# Designing a nanobody against YfiT

The target is YfiT, a putative metal-dependent hydrolase from Planctomycetota.

Target sequence: MDRALIDAYESAPAKLRAAAAGLTREELTARPGPGAWSILEVVSHIADSDAISIDRMKRIVTEDNPPLLYANETAYVARLFTHDQDLEDALTLLEVGRRQWARVLRRLPDDAFTRTGTHNRRGTVTLGMLVGDYIAHIDEHLTFIHGKRANLGKPV

Starting nanobody, numbered sequentially: QVQLVESGGGLVQPGGSLRLSCAASGFTFGNRALTWVRQAPGKGPEWIADIAADGSIYRDDSTKGRFTISRDNAKNTLYLQMTSLKPEDTALYYCTASLEHSLDSDIELAYRGPGTQVTVSS

Co-folded model of the target and the binder:
């Protein structure tokens, strides 16, 4: 794994913070259509997903090929009162969580990034694959957030 | 071109049954996780159940025992068998298919169909 990805991993939450900045509560909670999340729901989803990912990566480092269970992250958004949550709390959890974990990732030997876990939906994953996947996860959702902002008349 | 097309919805009385289908094309069906989601008017999307590529099922407790997810990879079709339907089951029901690199559920980062309406009323 290219160790420059650890810097990208740690710095990615700042892009999400910038993309969600300067919106009213009404704008943050607006759903653009059927089956679509609001910006607050997307940010909350990313924070939830990231907490799960850090637990998985810790287990890959500390156990031999641990089982990694599928997470119904859509149910988190739907059933945990997401529109009652605070945008700043979600962003802070994401930033601090990645900062702490990146400190660990930088201390790991190169062969740690080839360590595996078995995801019960996707199969075998490596620590290095998860670092890359969670960089991409923010970037992919940023595309949708930018579209939602454009629809609100507040592009970034 | 990826397509997911739901069918089998309609008007049904409380206690009734429906079987929803989701016909898929344009991607390798057998290696994807598939999901049923519903959305009632004025509410956010609600996950119902997943079926993984290996056949493992993950389902919401609120519809457990009443709704059954299944897949037929030979026909590229996902099913939802619904029984003991209640007025609170009234919603647009749609299927999603995971992206190849996805680990977990995500309604934005997935292919989805337009949905089929289920209405439960007297």
């Amino acid at each position: 794994m290219d160790r420059a990805l650890i810097d990208a991993y740690e710095s990615a939450p700042a892009k999400l913070r910038a993309a969600a900045a300067g919106l009213t509560r009404e704008e943050l909670t607006a759903r653009p259509g059927p089956g679509a999340w609001s910006i607050l729901e997307v940010v909350s989803h990313i924070a939830d997903s990231d907490a799960i990912s850090i637990d998985r990566m810790k287990r890959i480092v500390t156990e031999d090929n641990p089982p990694l269970l599928y997470a119904n992250e859509t149910a988190y958004v739907a059933r945990l009162f997401t529109h009652d949550q605070d945008l700043e709390d979600a962003l802070t959890l994401l930033e601090v969580g990645r900062r702490q974990w990146a400190r660990v990732l930088r201390r790991l030997p190169d062969d740690a990034f080839t360590r595996t876990g078995t995801h019960n939906r996707r199969g075998t994953v490596t620590l290095g694959m998860l670092v890359g996947d969670y960089i991409a996860h923010i970037d992919e959702h940023l595309t949708f957030i930018h579209g939602k902002r454009a629809n609100l008349g507040k592009p970034v | 071109q990826v397509q997911l097309v739901e069918s089998g919805g309609g008007l049904v009385q409380p206690g009734g049954s429906l079987r929803l289908s989701c016909a898929a094309s344009g991607f390798t069906f057998g290696n994807r996780a598939l999901t049923w989601v519903r959305q009632a008017p004025g509410k956010g999307p609600e996950w119902i159940a997943d079926i993984a590529a290996d056949g493992s099922i993950y389902r919401d407790d609120s519809t457990k025992g009443r709704f059954t997810i299944s897949r037929d990879n030979a026909k590229n079709t996902l099913y939802l068998q619904m029984t003991s339907l209640k007025p609170e089951d009234t919603a647009l029901y749609y299927c999603t298919a995971s992206l190849e690199h996805s680990l977990d559920s995500d309604i934005e980062l997935a292919y989805r169909g337009p949905g089929t309406q289920v209405t439960v009323s007297s």

Every structure and outcome here is predicted, and none is measured.

## CDR1, CDR2 and the flanks of CDR3

Binder residues Ala33 in CDR1 and Ala52 in CDR2 both touch target Arg121. What is the expected affinity change for Ala33Trp + Ala52Phe?

An increase, and this variant becomes the parent sequence. Both rings meet target Tyr70 as well as Arg121, probably covering surface that alanine cannot reach.

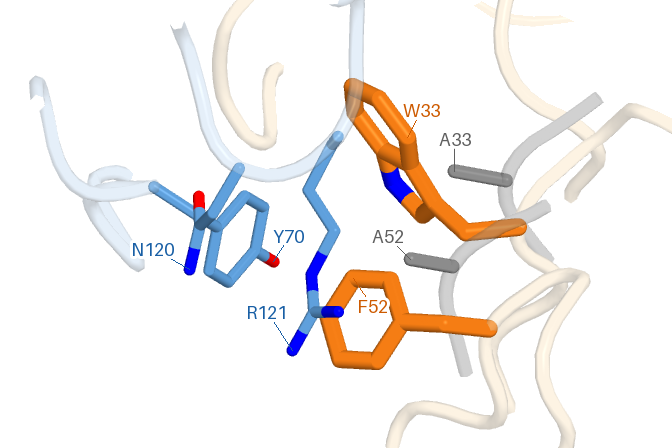
Ala33Trp + Ala52Phe near target Tyr70 and Arg121, with old side chains gray, new ones orange and target residues blue. Here and below, any dashes link polar atoms that lie close in one sampled model; some don't hold up in repeat predictions, and the text doesn't count them.

Binder Tyr58 in CDR2 rests against target Asn72, while Leu99 in CDR3 has no stable contact. Is Tyr58Asp + Leu99Arg beneficial, detrimental or neutral?

It is predicted to be beneficial, and both changes join the parent sequence. Asp58 only grazes the target, whereas Arg99 forms a salt bridge with target Glu140. That pairing may explain the gain, though neither change is tested alone.

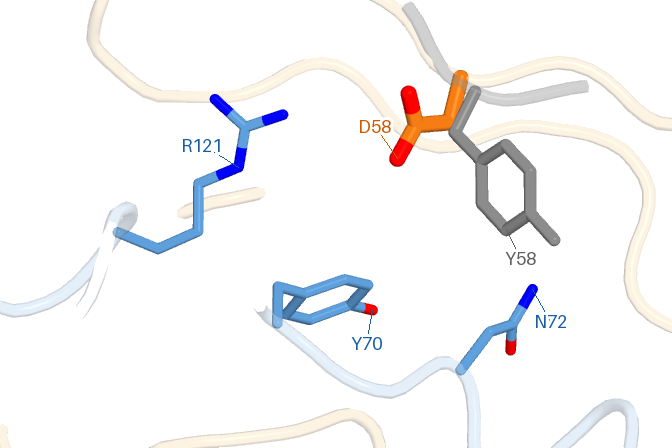
Tyr58Asp near target Tyr70, Asn72 and Arg121.

In CDR3, Ile107 contacts target Gly35, Trp37 and Thr74, and Leu109 lies against target Glu140, His141 and Phe144. Does Ile107Pro + Leu109Ala improve, impair or maintain binding?

It greatly impairs predicted binding and is dropped. Pro107 loses target Gly35, and Ala109 scarcely reaches its patch. Lost packing and proline's constrained backbone could both contribute.

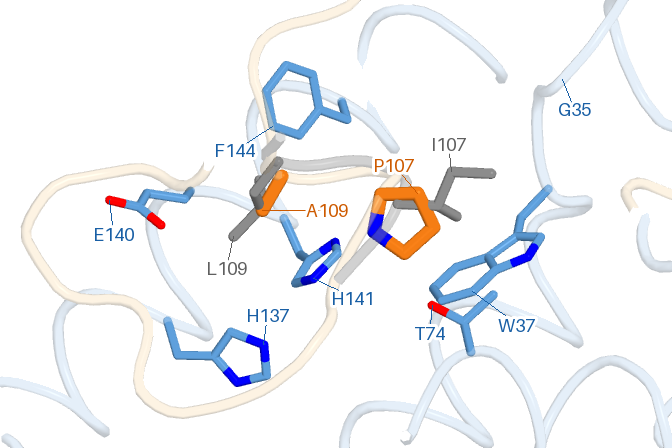
Ile107Pro + Leu109Ala near target Trp37, Thr74, His141 and Phe144.

In CDR2, Asp54 forms a salt bridge with target Arg121, and Ser56 hydrogen-bonds to it. Would you agree that Asp54Thr + Ser56Gly should bind better than the parent sequence?

No, it is predicted to bind far worse, so the parent stays. Neither replacement holds a steady contact, and binder Trp33 also loses that arginine, suggesting that the polar pair helps position it.

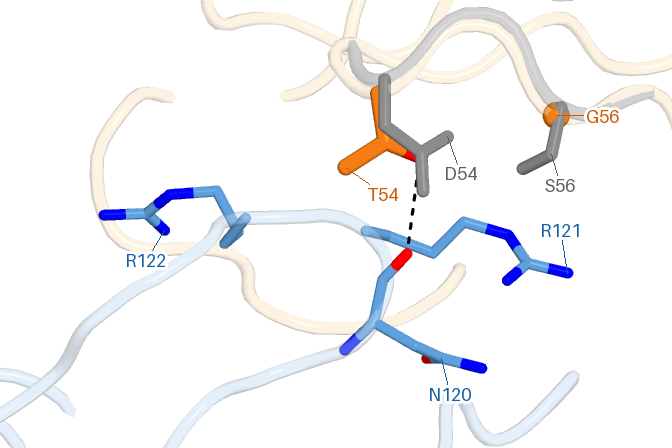
Asp54Thr + Ser56Gly near target Arg121, with the old binder overlaid on the new pose.

## The centre of CDR3, with CDR2

In CDR3, Ser98 has no lasting contact, while Ser105 hydrogen-bonds along target Ala71 to Thr74. How should affinity change with Ser98Pro + Ser105Leu?

It is predicted to rise, and both changes enter the parent sequence. Leu105 nestles against target Tyr70, Asn72 and Thr74 while its backbone bonds to the same stretch, plausibly adding nonpolar packing to a polar anchor. Pro98 only brushes target Arg122 but might stiffen the loop.

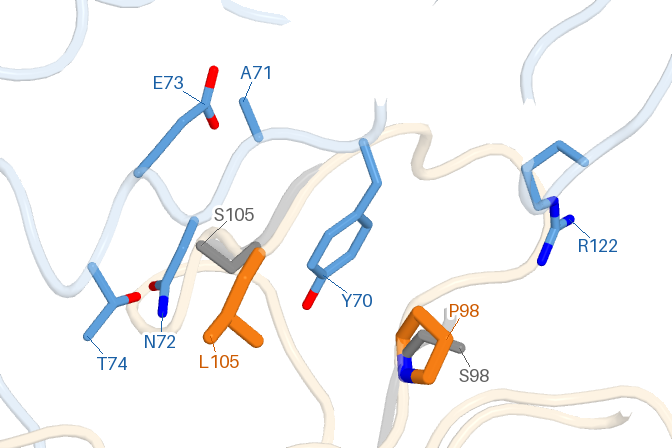
Ser98Pro + Ser105Leu near target Tyr70 to Thr74 and Arg122.

Binder Asp104 pairs with target Arg56 and bonds to the Ala71 backbone, while binder Leu105 covers target Tyr70, Asn72 and Thr74. Which describes Asp104Trp + Leu105Asn: beneficial, detrimental or neutral?

Strongly detrimental in the prediction, so it is discarded. Trp104 lies instead against target Asp133, Tyr134 and His137, and Asn105 hydrogen-bonds to leucine's former partners. These contacts apparently cannot replace the salt bridge and nonpolar packing.

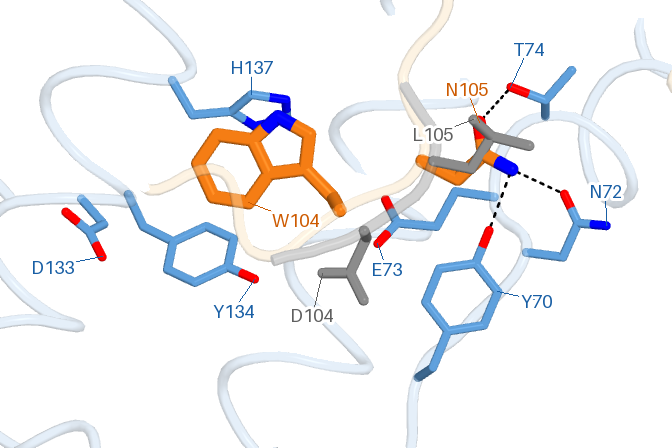
Asp104Trp + Leu105Asn near target Tyr70, Asn72, Tyr134 and His137.

Binder Phe52 sits against target Tyr70 and Arg121, and binder Leu105 shares that tyrosine. Will Phe52Tyr + Leu105His improve, impair or maintain binding?

Modelled binding is severely impaired, and the parent stands. Both replacements keep the old contacts, which therefore explain little. Binder Asp54 and Ser56 do lose their bonds to target Arg121, a possible cause.

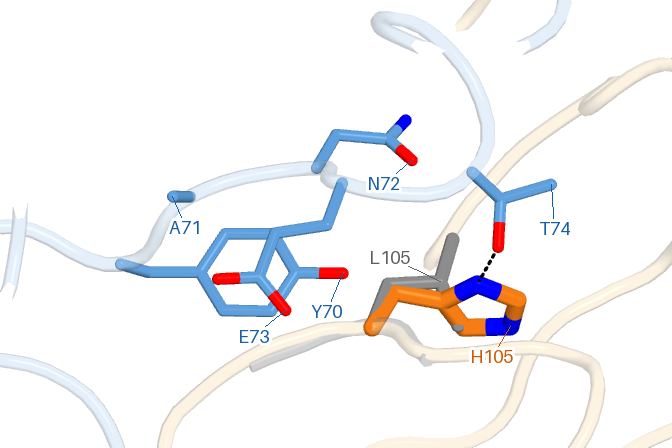
Leu105His near target Tyr70, Asn72 and Thr74.

In CDR3, Leu103 touches target His119 and Arg122, while in CDR2, Phe52 spans target Tyr70 and Arg121. Is Phe52Glu + Leu103Gln a better binder than the parent sequence?

No, it is predicted to bind worse and is not kept. Gln103 adds hydrogen bonds to target Arg56 and Asp133. Glu52 leaves target Tyr70 and forms a salt bridge with Arg121, which binder Asp54 and Ser56 release, so it may merely displace existing bonds.

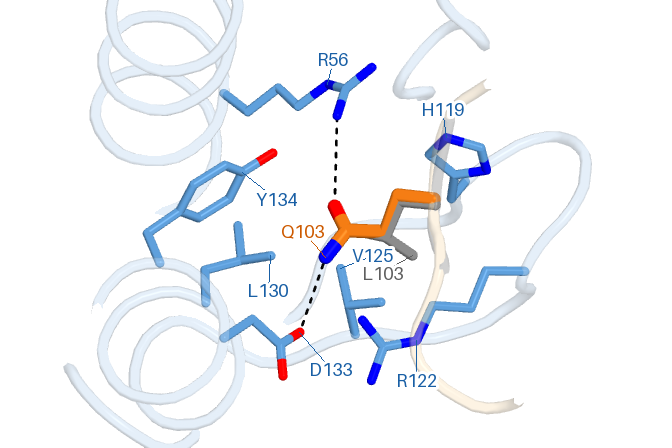
Leu103Gln near target Arg56, His119, Arg122 and Asp133.

Binder Ser56 bonds to target Arg121, and binder Ile107 touches target Trp37 and Thr74, bonding to the latter through its backbone. What affinity change is expected for Ser56Gly + Ile107Pro?

A large predicted decrease, leaving the parent in place. Gly56 loses its contact, and Pro107 still packs but loses the hydrogen bond, consistent with proline's missing amide hydrogen. Either loss could matter.

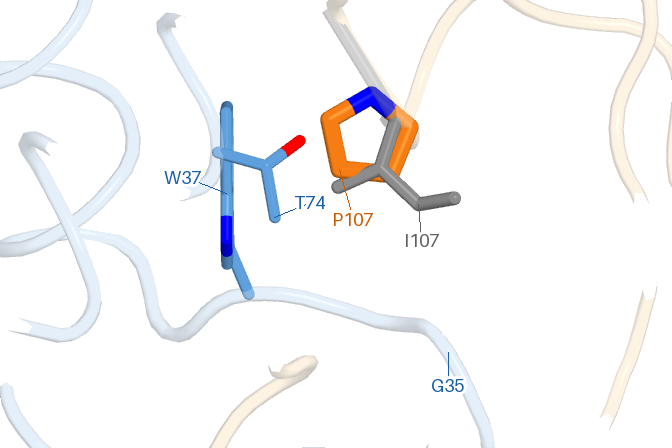
Ile107Pro near target Gly35, Trp37 and Thr74.

Binder Leu103 leans on target His119 and Arg122, and binder Leu105 makes backbone bonds with target Ala71, Glu73 and Thr74. Would you call Leu103Phe + Leu105Arg beneficial, detrimental or neutral?

It is computed to be highly detrimental and is set aside. Phe103 additionally reaches target Val125, Leu130 and Asp133, but Arg105 trades the backbone bonds for side-chain bonds to target Tyr70 and Asn72. Backbone pairing may matter more than the added surface.

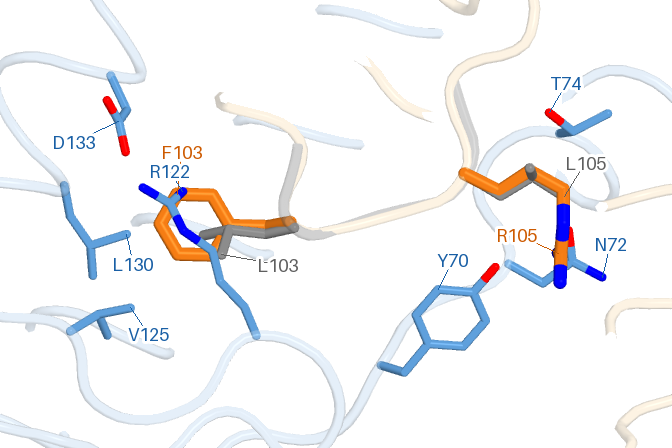
Leu103Phe + Leu105Arg near target Tyr70, Asn72, Val125 and Leu130.

Binder Phe52 contacts target Tyr70 and Arg121, and binder Asp104 offsets the charge of target Arg56. Is Phe52Gln + Asp104Phe likely to improve, impair or maintain binding?

It is expected to impair binding badly, so the parent remains. Gln52 retains only target Arg121, and Phe104 moves to target Tyr134 and His137. Losing both aromatic packing and a salt bridge is the likely cost.

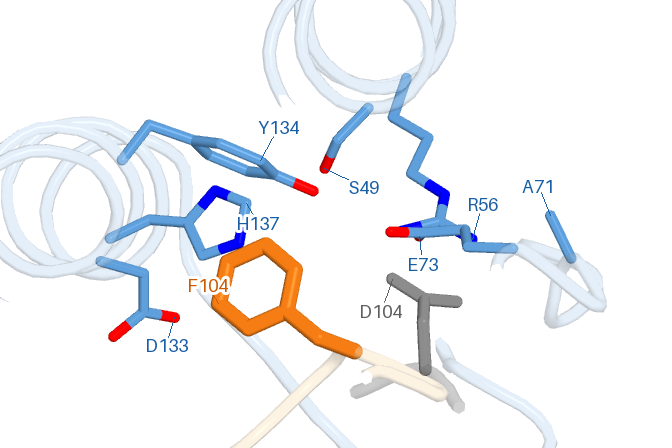
Asp104Phe near target Arg56, Tyr134 and His137.

## The acidic side chains of CDR3

Binder His101 skims target Arg122. Binder Glu108 lies against target Trp37, His141 and Phe144, bonds to the Trp37 backbone and pairs with Lys148. Does His101Glu + Glu108Tyr outperform the parent sequence?

No, predicted binding is much worse, and it is dropped. Tyr108 keeps the packing but neither polar bond, and Glu101 sits near target Glu140. Lost attraction and new repulsion may both contribute.

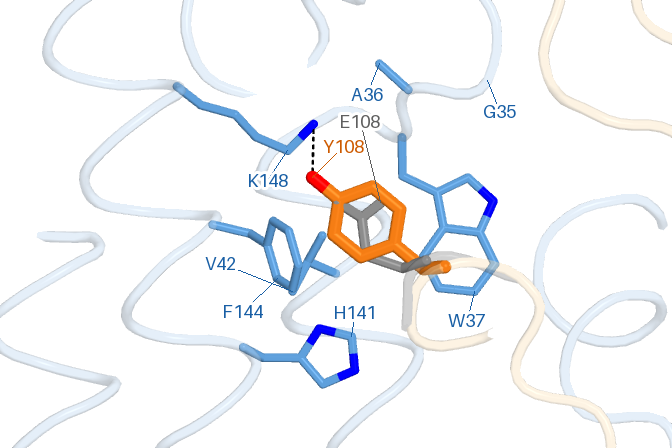
Glu108Tyr near target Trp37, Phe144 and Lys148.

Binder Asp106 hydrogen-bonds to target His45, His137 and His141, while binder Leu109 covers target Glu140, His141 and Phe144. What should Asp106Phe + Leu109Tyr do to affinity?

Computed affinity falls steeply, and the parent is retained. Phe106 touches target Trp37, His45, Val77 and His141 without those bonds, while Tyr109 exchanges target Phe144 for His137. The histidine cluster probably prefers a small polar partner.

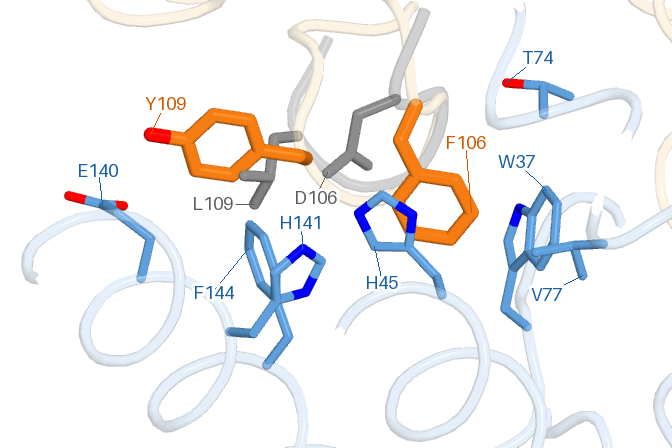
Asp106Phe + Leu109Tyr near target Trp37, His45, His141 and Phe144.

The backbone of binder Glu100 bonds to target Arg122, and binder Asp104 pairs with target Arg56. Is Glu100Ala + Asp104Leu beneficial, detrimental or neutral?

It is predicted to be very detrimental and is discarded. Ala100 has no stable contact, and Leu104 meets target Ser49, Glu73 and Tyr134. Every replacement of Asp104 loses the salt bridge, suggesting that its charge matters, although each comes with another change.

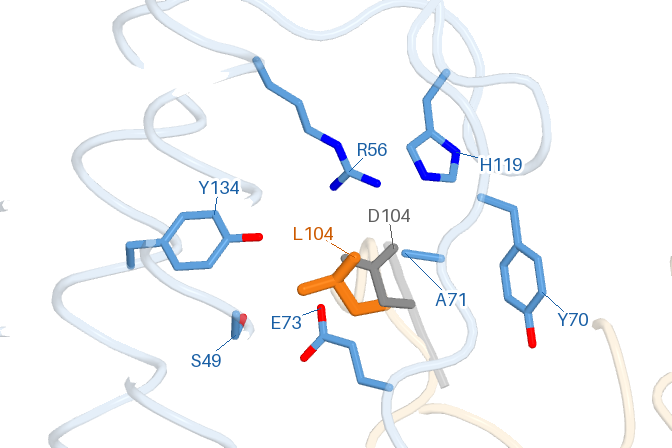
Asp104Leu near target Ser49, Arg56, Glu73 and Tyr134.

Binder Phe52 rests on target Tyr70 and Arg121, and binder Glu108 pairs with target Lys148. Would you expect Phe52Ile + Glu108Met to beat the parent sequence?

No, modelled binding is far weaker, so the parent stays. Ile52 loses target Tyr70, while Met108 gains target Ala36 but forfeits the salt bridge. Hydrophobicity alone seems insufficient here.

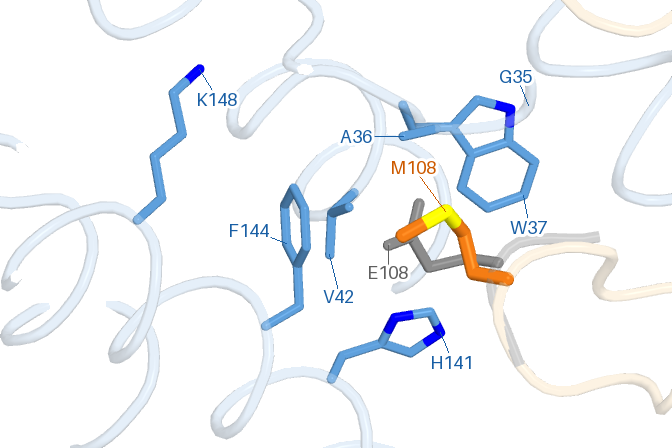
Glu108Met near target Ala36, Trp37 and Lys148.

## The whole interface

The best design carries Ala33Trp + Ala52Phe + Tyr58Asp + Ser98Pro + Leu99Arg + Ser105Leu and is predicted to bind far better than the start, with a confidently modelled interface.

Final sequence: QVQLVESGGGLVQPGGSLRLSCAASGFTFGNRWLTWVRQAPGKGPEWIADIFADGSIDRDDSTKGRFTISRDNAKNTLYLQMTSLKPEDTALYYCTAPREHSLDLDIELAYRGPGTQVTVSS

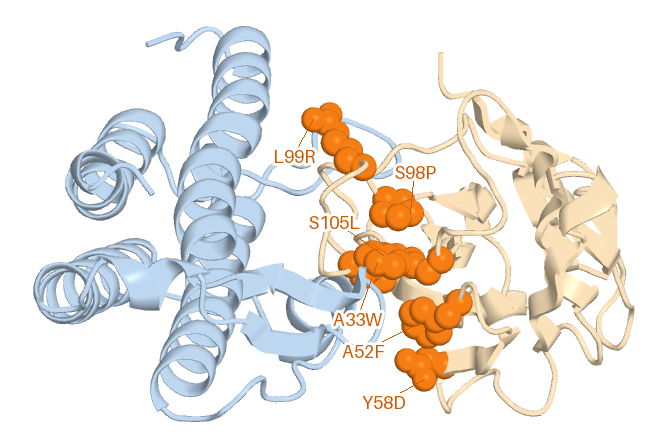
The final complex, with the target pale blue, the binder pale orange and changed side chains as orange spheres.

What does this target want from a binder?

Because the changes come in pairs, individual preferences are inferred. Around target Tyr70 and Arg121, the predictions favor aromatic Trp33 and Phe52 on the binder, supported by polar Asp54 and Ser56.

In CDR3, they favor matched charges: Arg99 for target Glu140, Asp104 for target Arg56 and Glu108 for target Lys148, with Asp106 facing the target's histidines. Aliphatic side chains at binder positions 103, 105, 107 and 109 supply packing, while the loop's backbone bonds to target Ala71, Glu73 and Thr74.

The predictions discourage trading those acids for hydrophobic bulk, replacing binder Phe52, placing polar side chains at 105 or putting proline at 107.